The target is the phosphocarrier protein HPr from Pseudomonadota.

Target sequence: MIKKKLTITNQLGLHARASMKLHDLANRFESRVNIQTSTTCIDAKDILEIMSLAASKGSDITLTCDGPDEKSAINDISRLIENKFDEE

Starting antibody Fv (heavy chain H: and light chain L:, each numbered sequentially): VH: EVQLVESGGGLVQPGGSLRLSCAASGFTYDDFSFHWVRQAPGKGLEWVAYIFDGSAFISYADSVKGRFTISADTSKNTAYLQMNSLRAEDTAVYYCAREEWVEQGEGYYESTKYFTYWGQGTLVTVSS VL: DIQMTQSPSSLSASVGDRVTITCRASQSISDYLAWYQQKPGKAPKLLIYSASSLQSGVPSRFSGSRSGTDFTLTISSLQPEDFATYYCQQYYRAPFTFGQGTKVEIK

In silico complex, binder last:
């Protein structure tokens, strides 16, 4: 299991398009992928759970990956988030 | 110093319930991973369940799915195993086990996934 | 589920003997394999991680190796304190299955 603390920095946060990009990327990996705030933990392979998180710009999250490809998963997913979901 | 102390073992009839506890000390807040491993008398080790990061990830062995529930209370640094619908084949010493967490740089933390730390075990006997 | 087949189930050896214990995974697990030692009435103790890495405080007479899905624990010169049961465990994916164990006894 590997985890990384991140901050949402894109203007629209985890809106529908950003959430779909996260969902699609997370589903490329065998590892389980969770995103956690101070109050909520969601499965990043479930688009409805991602949308329910409603994370806005400035939200602190913890990305957690667990599985055989966890290092690739956390690297690629954290890069997507750090690159503002390729929207800016 | 890292310590794990199991409690809550005892004698129970088939179909009964027990709750095991694993109290941890000497671990940091970011090390919320607990495993349960059991050993039937004269038998080998069997991994039972894990919980990571409070409830972020939970997994069970097929032999206990639907009957056992793992949980953690992070404020008490304690893991629990609620065992329901107990069967004779659940008779075992139950160990609490934990891995190490290592900072990998660049804000990453990684679980070693192998068990560096073990408690003393608590005996559960399921018998009429 | 990944099955771990450990052999032999028991062996008898004398102090000073070289001991070899094998463990086979039912599928690729990379190097995600650990070896544990357990003495009667005690919790297991970690010996080897990542197939071949020696845990801190473990004597250098213990070694581990991998060839594909076959893993080996070797004790180069058996000591009196090494009479115990040894287990392999994969930690590639849950459920984190153990081998059946190998009991090393005094000849």
């Amino acid at each position: 299991m590997i985890k990384k603390k991140l901050t949402i920095t894109n203007q629209l946060g985890l809106h529908a398009r950003a959430s779909m990009k996260l969902h699609d990327l997370a589903n490329r990996f065998e590892s389980r992928v969770n995103i956690q705030t101070s109050t909520t933990c969601i499965d990043a392979k479930d688009i409805l759970e991602i949308m329910s998180l409603a994370a806005s710009k400035g939200s602190d999250i913890t990305l957690t990956c667990d599985g055989p490809d966890e290092k690739s998963a956390i690297n690629d997913i954290s890069r997507l988030i750090e690159n503002k979901f390729d929207e800016e | 110093e890292v310590q794990l102390v199991e409690s809550g073992g005892g004698l129970v009839q088939p179909g009964g319930s027990l709750r095991l506890s694993c109290a941890a000390s000497g671990f940091t807040y970011d090390d919320f991973s607990f495993h349960w491993v059991r050993q039937a008398p004269g038998k080998g080790l069997e991994w039972v369940a894990y919980i990571f990061d409070g409830s972020a990830f939970i997994s069970y062995a097929d032999s206990v799915k639907g009957r056992f529930t793992i949980s953690a209370d992070t404020s008490k640094n304690t893991a629990y195993l609620q065992m329901n619908s107990l069967r004779a084949e659940d008779t075992a010493v139950y160990y609490c086990a934990r891995e190490e967490w290592v900072e990998q740089g660049e804000g990453y933390y990684e679980s070693t996934k192998y068990f560096t730390y073990w408690g003393q075990g608590t005996l559960v006997t399921v018998s009429s | 589920d990944i099955q771990m087949t450990q052999s032999p189930s028991s062996l008898s050896a004398s102090v000073g003997d070289r001991v070899t214990i094998t463990c086979r995974a039912s599928q690729s697990i990379s190097d995600y394999l650990a070896w544990y030692q357990q003495k009667p009435g005690k919790a297991p103790k970690l010996l080897i991680y990542s197939a071949s890495s020696l845990q801190s405080g473990v004597p250098s007479r213990f070694s581990g190796s991998r060839s594909g899905t076959d893993f080996t624990l070797t004790i180069s010169s058996l000591q009196p304190e090494d009479f115990a049961t040894y287990y392999c465990q994969q930690y590639y994916r849950a459920p984190f299955t153990f081998g059946q164990g190998t009991k090393v006894e005094i000849k």

All structures and binding changes here are a model's predictions, not measurements.

## Design 1: H:30, H:107 and H:110

Q: What happens with D to W at position H:30, G to W at H:107 and E to L at H:110?

A: Predicted binding is unchanged. In CDR-H3, H:W107 lies against the target's K5 and forms a backbone hydrogen bond with it, where glycine only grazed the surface. H:L110 still touches the target's I2 but gives up both a salt bridge to K71 and a likely repulsion from E70. H:30 stays out of contact. Gains and losses may cancel, and the starting design stays.

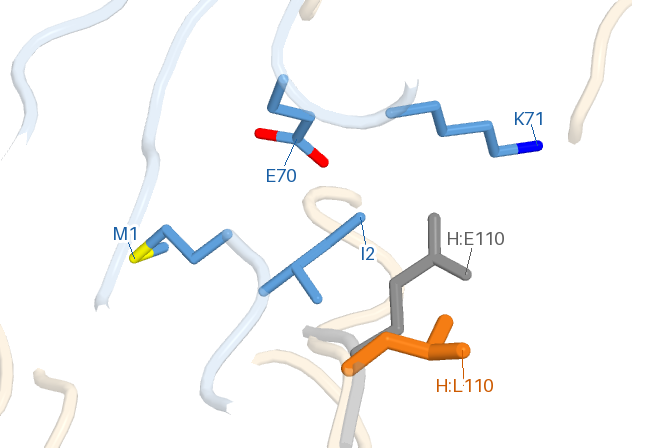
E to L at H:110 near target I2, E70 and K71, with the old side chain gray, the new one orange and target residues blue. In every panel, a dashed line is a polar contact in that particular model; the text counts only contacts that most of the models share.

## Design 2: H:52

Q: How does F to L at position H:52, in CDR-H2, fare?

A: It ranks about level and is not kept. Leucine meets the target's M1 as phenylalanine did, and H:F57 picks up target V33. Covering this methionine apparently does not require a ring.

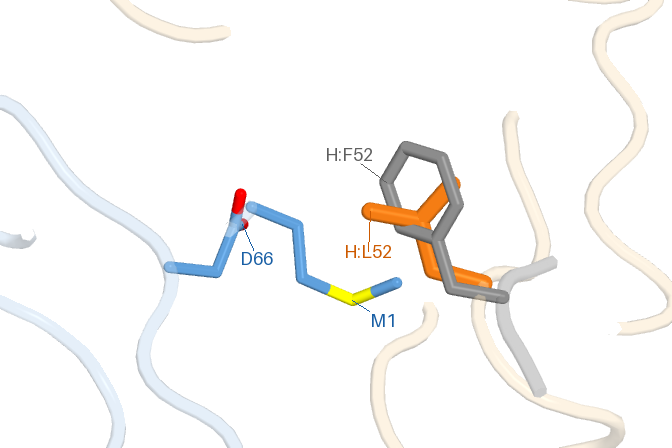
F to L at H:52, with target M1 and D66.

## Design 3: H:52, H:57 and H:58

Q: What about F to W at positions H:52 and H:57, with I to T at H:58?

A: Predicted binding holds steady. H:W52 reaches the target's K3 as well as M1, and H:W57 covers the same patch as before: target M1, R32, N34, T64 and D66. H:T58 loses a faint contact with R32. H:G107 gains a backbone hydrogen bond to K5, while those from H:Y50 to D66 and H:A56 to N34 disappear. The larger rings seem to fit without net benefit, so none of this carries forward.

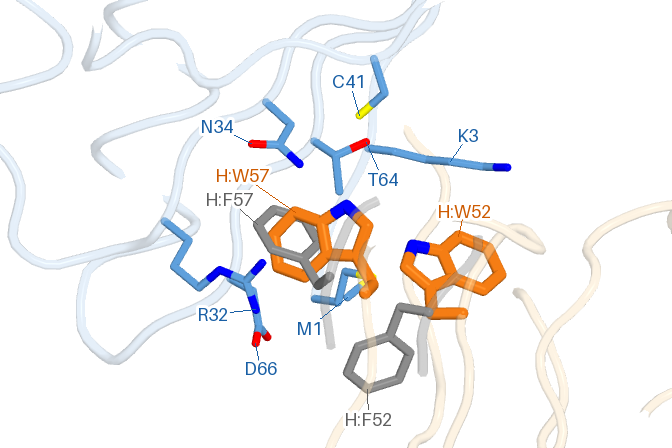
F to W at H:52 and H:57, with target M1, K3, R32, N34, T64 and D66.

## Design 4: H:57, H:107 and H:109

Q: What follows from F to Y at position H:57, G to L at H:107 and Y to D at H:109?

A: The design ranks lower and is dropped. The model cannot place the antibody reliably, so there are no new contacts to read. H:Y109 had rested against the target's K3 and paired with its backbone, and aspartate offers far less surface. That could matter, but any of the replacements might be responsible.

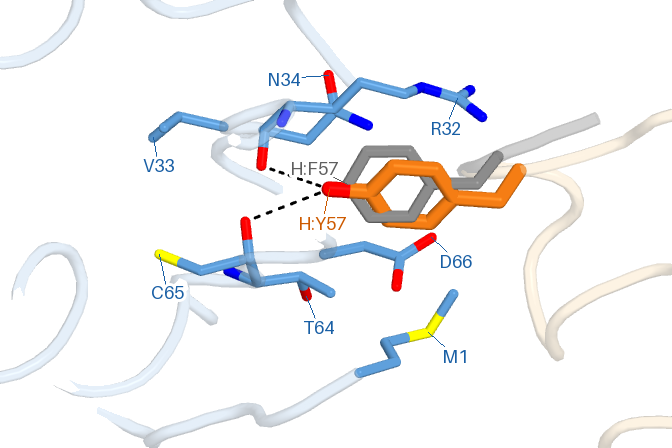
F to Y at H:57, with target M1, R32, N34, T64 and D66.

## Design 5: L:93

Q: Does R to I at position L:93, in CDR-L3, make a difference?

A: The ranking barely moves, and arginine stays. Its salt bridge to the target's E30 goes, and isoleucine finds no lasting partner, while H:G107 gains a backbone hydrogen bond to K5. The bridge appears dispensable.

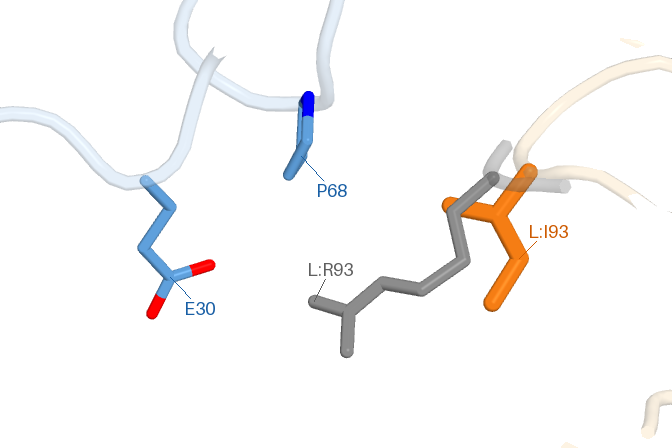
R to I at L:93, with target E30 and P68.

## Design 6: H:110

Q: What does E to D at position H:110 do?

A: Predicted binding is reduced, and no dependable complex emerges. Glutamate touched the target's I2 and paired with K71, close to E70. Leucine was tolerated in design 1, so losing the salt bridge is an unlikely full explanation. Aspartate may be too short to cover I2 while still bringing negative charge near E70. Glutamate stays.

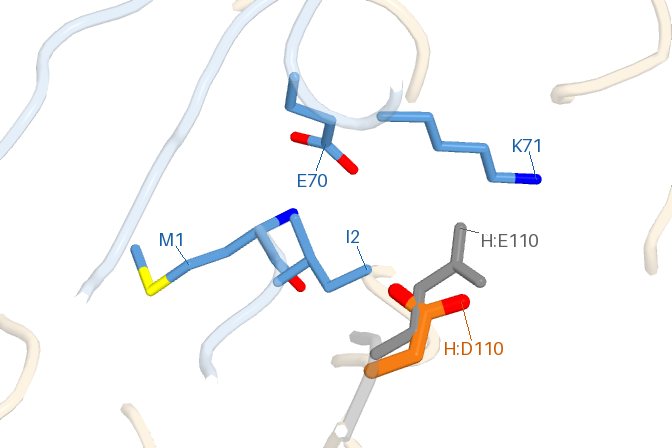
E to D at H:110, with target I2, E70 and K71.

## Design 7: H:29

Q: How does Y to I at position H:29, in CDR-H1, turn out?

A: It ranks higher and becomes the best design so far. Neither residue holds a contact with the target, so the effect is presumably indirect, perhaps through loop shape. H:Y50 now touches the target's M1, H:S111 gains a hydrogen bond to the M1 backbone, and H:F57 reaches C65. Salt bridges from H:D53 to K3 and H:K113 to E70 are lost, as is the contact of L:Y92 with P68.

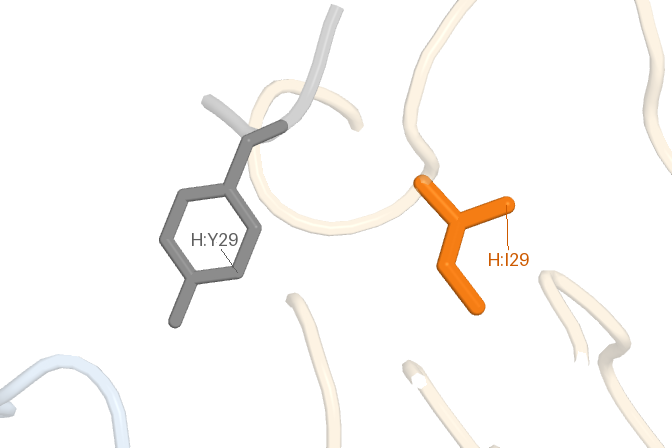
Y to I at H:29, with the old binder laid onto the new pose and no target residue close enough to draw.

## Design 8: H:57

Q: What happens with F to Y at position H:57 on its own?

A: Predicted binding falls, and phenylalanine stays. Tyrosine adds hydrogen bonds to the target's N34 and the T64 backbone but loses touch with V33 and C65. Hydrogen bonds from H:I58 to R32 and H:S111 to the M1 backbone also go. Making room for the hydroxyl may shift the ring, costing more than the new bonds return.

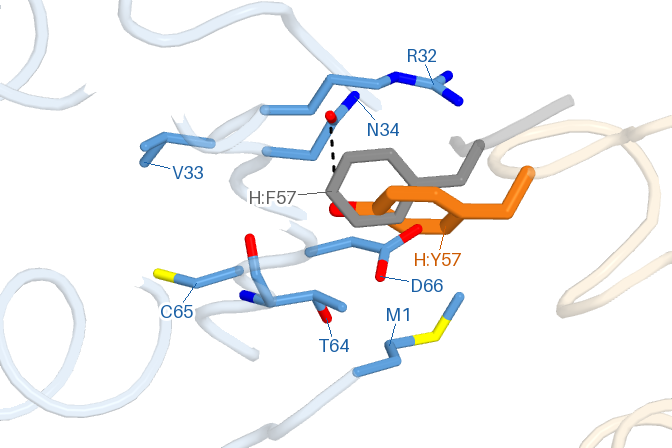
F to Y at H:57, with target R32, V33, N34, T64 and C65.

## Design 9: H:31, H:57 and H:108

Q: How about D to N at position H:31, F to L at H:57 and Y to W at H:108?

A: This combination ranks lower and is set aside. H:N31 still hydrogen bonds to the target's K3 but, being neutral, loses the salt bridge to K5. H:L57 no longer reaches V33, C65 or D66. H:W108 keeps I2 and K4 but loses I74 and the hydrogen bonds to N75 and S78. The H:K113 bridge to E70 returns, yet every replaced site gives something up, so the cause cannot be isolated.

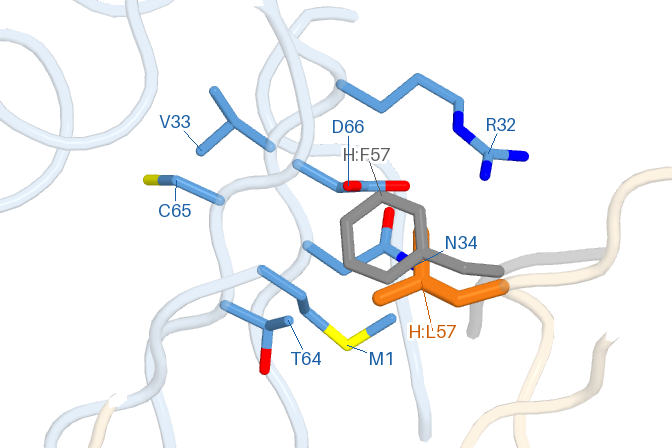
F to L at H:57, with target M1, R32, V33, N34, T64, C65 and D66.

## Design 10: H:56

Q: What comes of A to I at position H:56, in CDR-H2?

A: Predicted binding is about the same, so alanine remains. Isoleucine settles against the target's N34, Q36 and C41, a surface alanine hardly reached, and the light chain gains contacts with P68 and E30. However, H:Y50 leaves M1 and H:F57 leaves C65, which may offset the added burial.

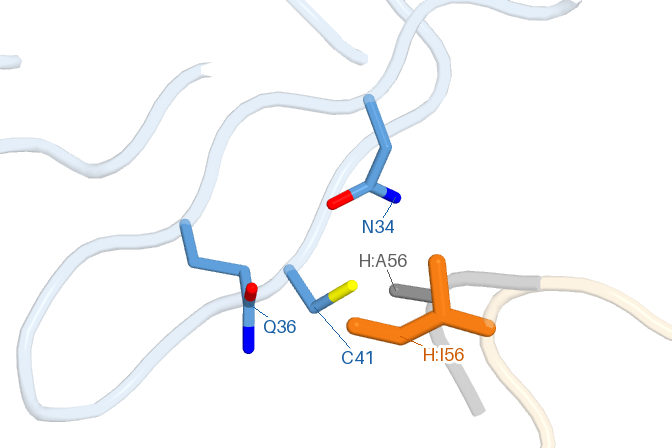
A to I at H:56, with target N34, Q36 and C41.

## Design 11: H:33

Q: Does S to T at position H:33, in CDR-H1, matter?

A: Predicted binding is improved, making this the best design so far. Both residues only brush the target's M1, so the contacts do not explain the gain. Threonine's branched side chain might steady the loop.

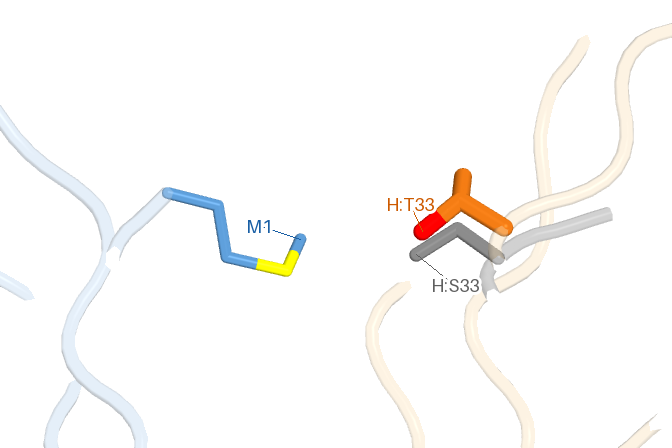
S to T at H:33, with target M1.

## Design 12: H:55

Q: What is the effect of S to G at position H:55, in CDR-H2?

A: The design ranks lower, and serine stays. Serine had nestled against the target's T64, hydrogen bonding to it and, through its own backbone, to N34. Glycine keeps none of this. H:F52 also leaves T64 and H:S111 loses a bond to the M1 backbone, though H:W101 gains I2. Removing the hydroxyl and adding flexibility plausibly loosens the loop.

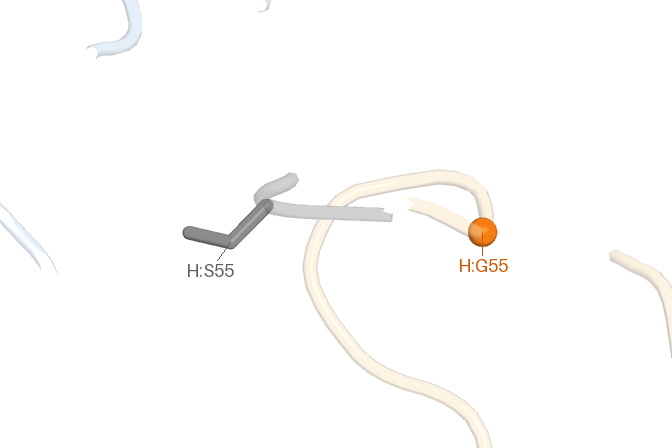
S to G at H:55, with the old binder laid onto the new pose and no target residue close enough to draw.

## Design 13: H:52

Q: Where does F to Y at position H:52 land?

A: It ranks higher and takes over as the best design so far. Tyrosine touches the target's M1 and T64 just as phenylalanine did, so the contacts give no clear reason. Leucine and tryptophan brought no gain in earlier designs, which hints that the hydroxyl suits this partly polar surface.

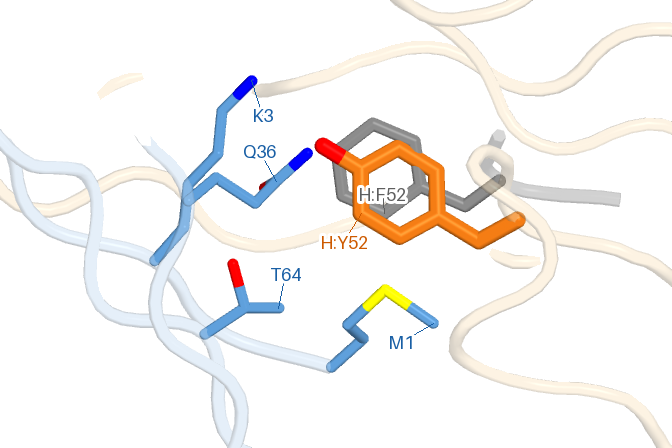
F to Y at H:52, with target M1, K3, Q36 and T64.

## Design 14: H:30, H:56 and L:95

Q: What results from D to S at position H:30, A to I at H:56 and P to S at L:95?

A: Predicted binding improves, and all the replacements enter the best design so far. H:I56 rests against the target's N34 and C41, while H:30 and L:95 remain out of contact. H:G107 bonds to the K5 backbone, H:E110 touches I2 and H:K113 pairs with E70. Meanwhile H:Y52 leaves T64, and H:Y108 loses its hydrogen bonds to N75 and S78. Isoleucine alone was neutral in design 10, so the gain cannot be assigned to it.

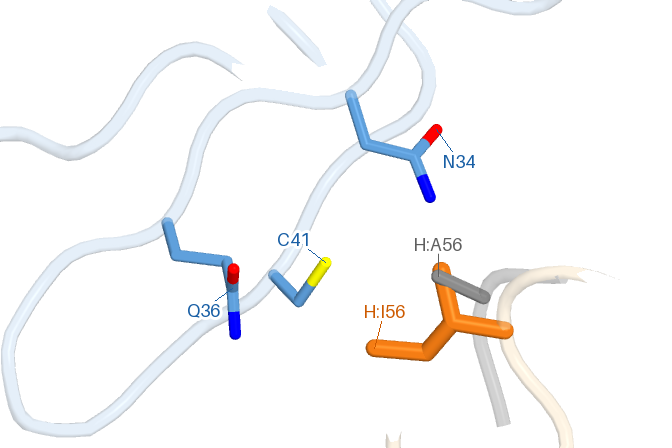
A to I at H:56, with target N34, Q36 and C41.

## Design 15: H:108, L:93 and L:94

Q: How do Y to H at position H:108, R to D at L:93 and A to L at L:94 fare?

A: The ranking is essentially unchanged, and the replacements are not kept. H:H108 retains the target's I2 but loses K4 and I74. L:D93 leaves P68, and L:L94 only skims D66 and G67, where alanine sat against G67. These contacts seem to contribute little here.

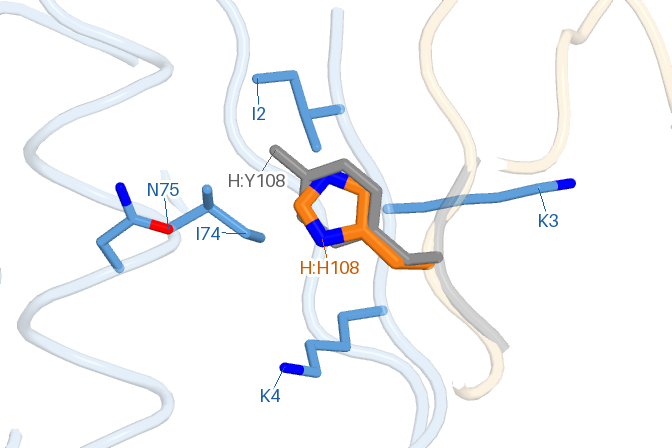
Y to H at H:108, with target I2, K4 and I74.

## The overall best design

Design 14 ranks far higher than the start, with a confidently predicted interface. It carries H:I29, H:S30, H:T33, H:Y52, H:I56 and L:S95.

Final sequence: VH: EVQLVESGGGLVQPGGSLRLSCAASGFTISDFTFHWVRQAPGKGLEWVAYIYDGSIFISYADSVKGRFTISADTSKNTAYLQMNSLRAEDTAVYYCAREEWVEQGEGYYESTKYFTYWGQGTLVTVSS VL: DIQMTQSPSSLSASVGDRVTITCRASQSISDYLAWYQQKPGKAPKLLIYSASSLQSGVPSRFSGSRSGTDFTLTISSLQPEDFATYYCQQYYRASFTFGQGTKVEIK

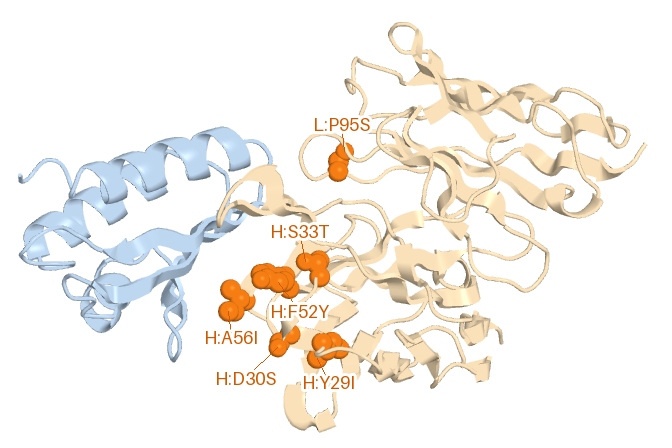
The final complex, with the target pale blue, the binder pale orange and side chains that differ from the start as orange spheres.

## What this target wants

The predictions favor a binder that grips the target's N-terminal strand. H:G107, H:Y109 and H:S111 pair backbone to backbone with K5, K3 and M1, while the aromatic H:W101 and H:Y52 cover M1 and engage K3. Beside them, H:110 seems to need a side chain long enough to reach I2.

On the neighboring strands, the predictions favor a ring without a hydroxyl at H:57, spread over target R32, N34, T64 and D66, with H:Y50 hydrogen bonding to R32 and D66. Serine is preferred to glycine at H:55, and isoleucine fits at H:56. Just off the interface, isoleucine at H:29 and threonine at H:33 help, probably indirectly.

L:93 tolerates very different side chains, and several salt bridges come and go without tracking predicted binding. The replacements to avoid are tyrosine at H:57, aspartate at H:110 and glycine at H:55.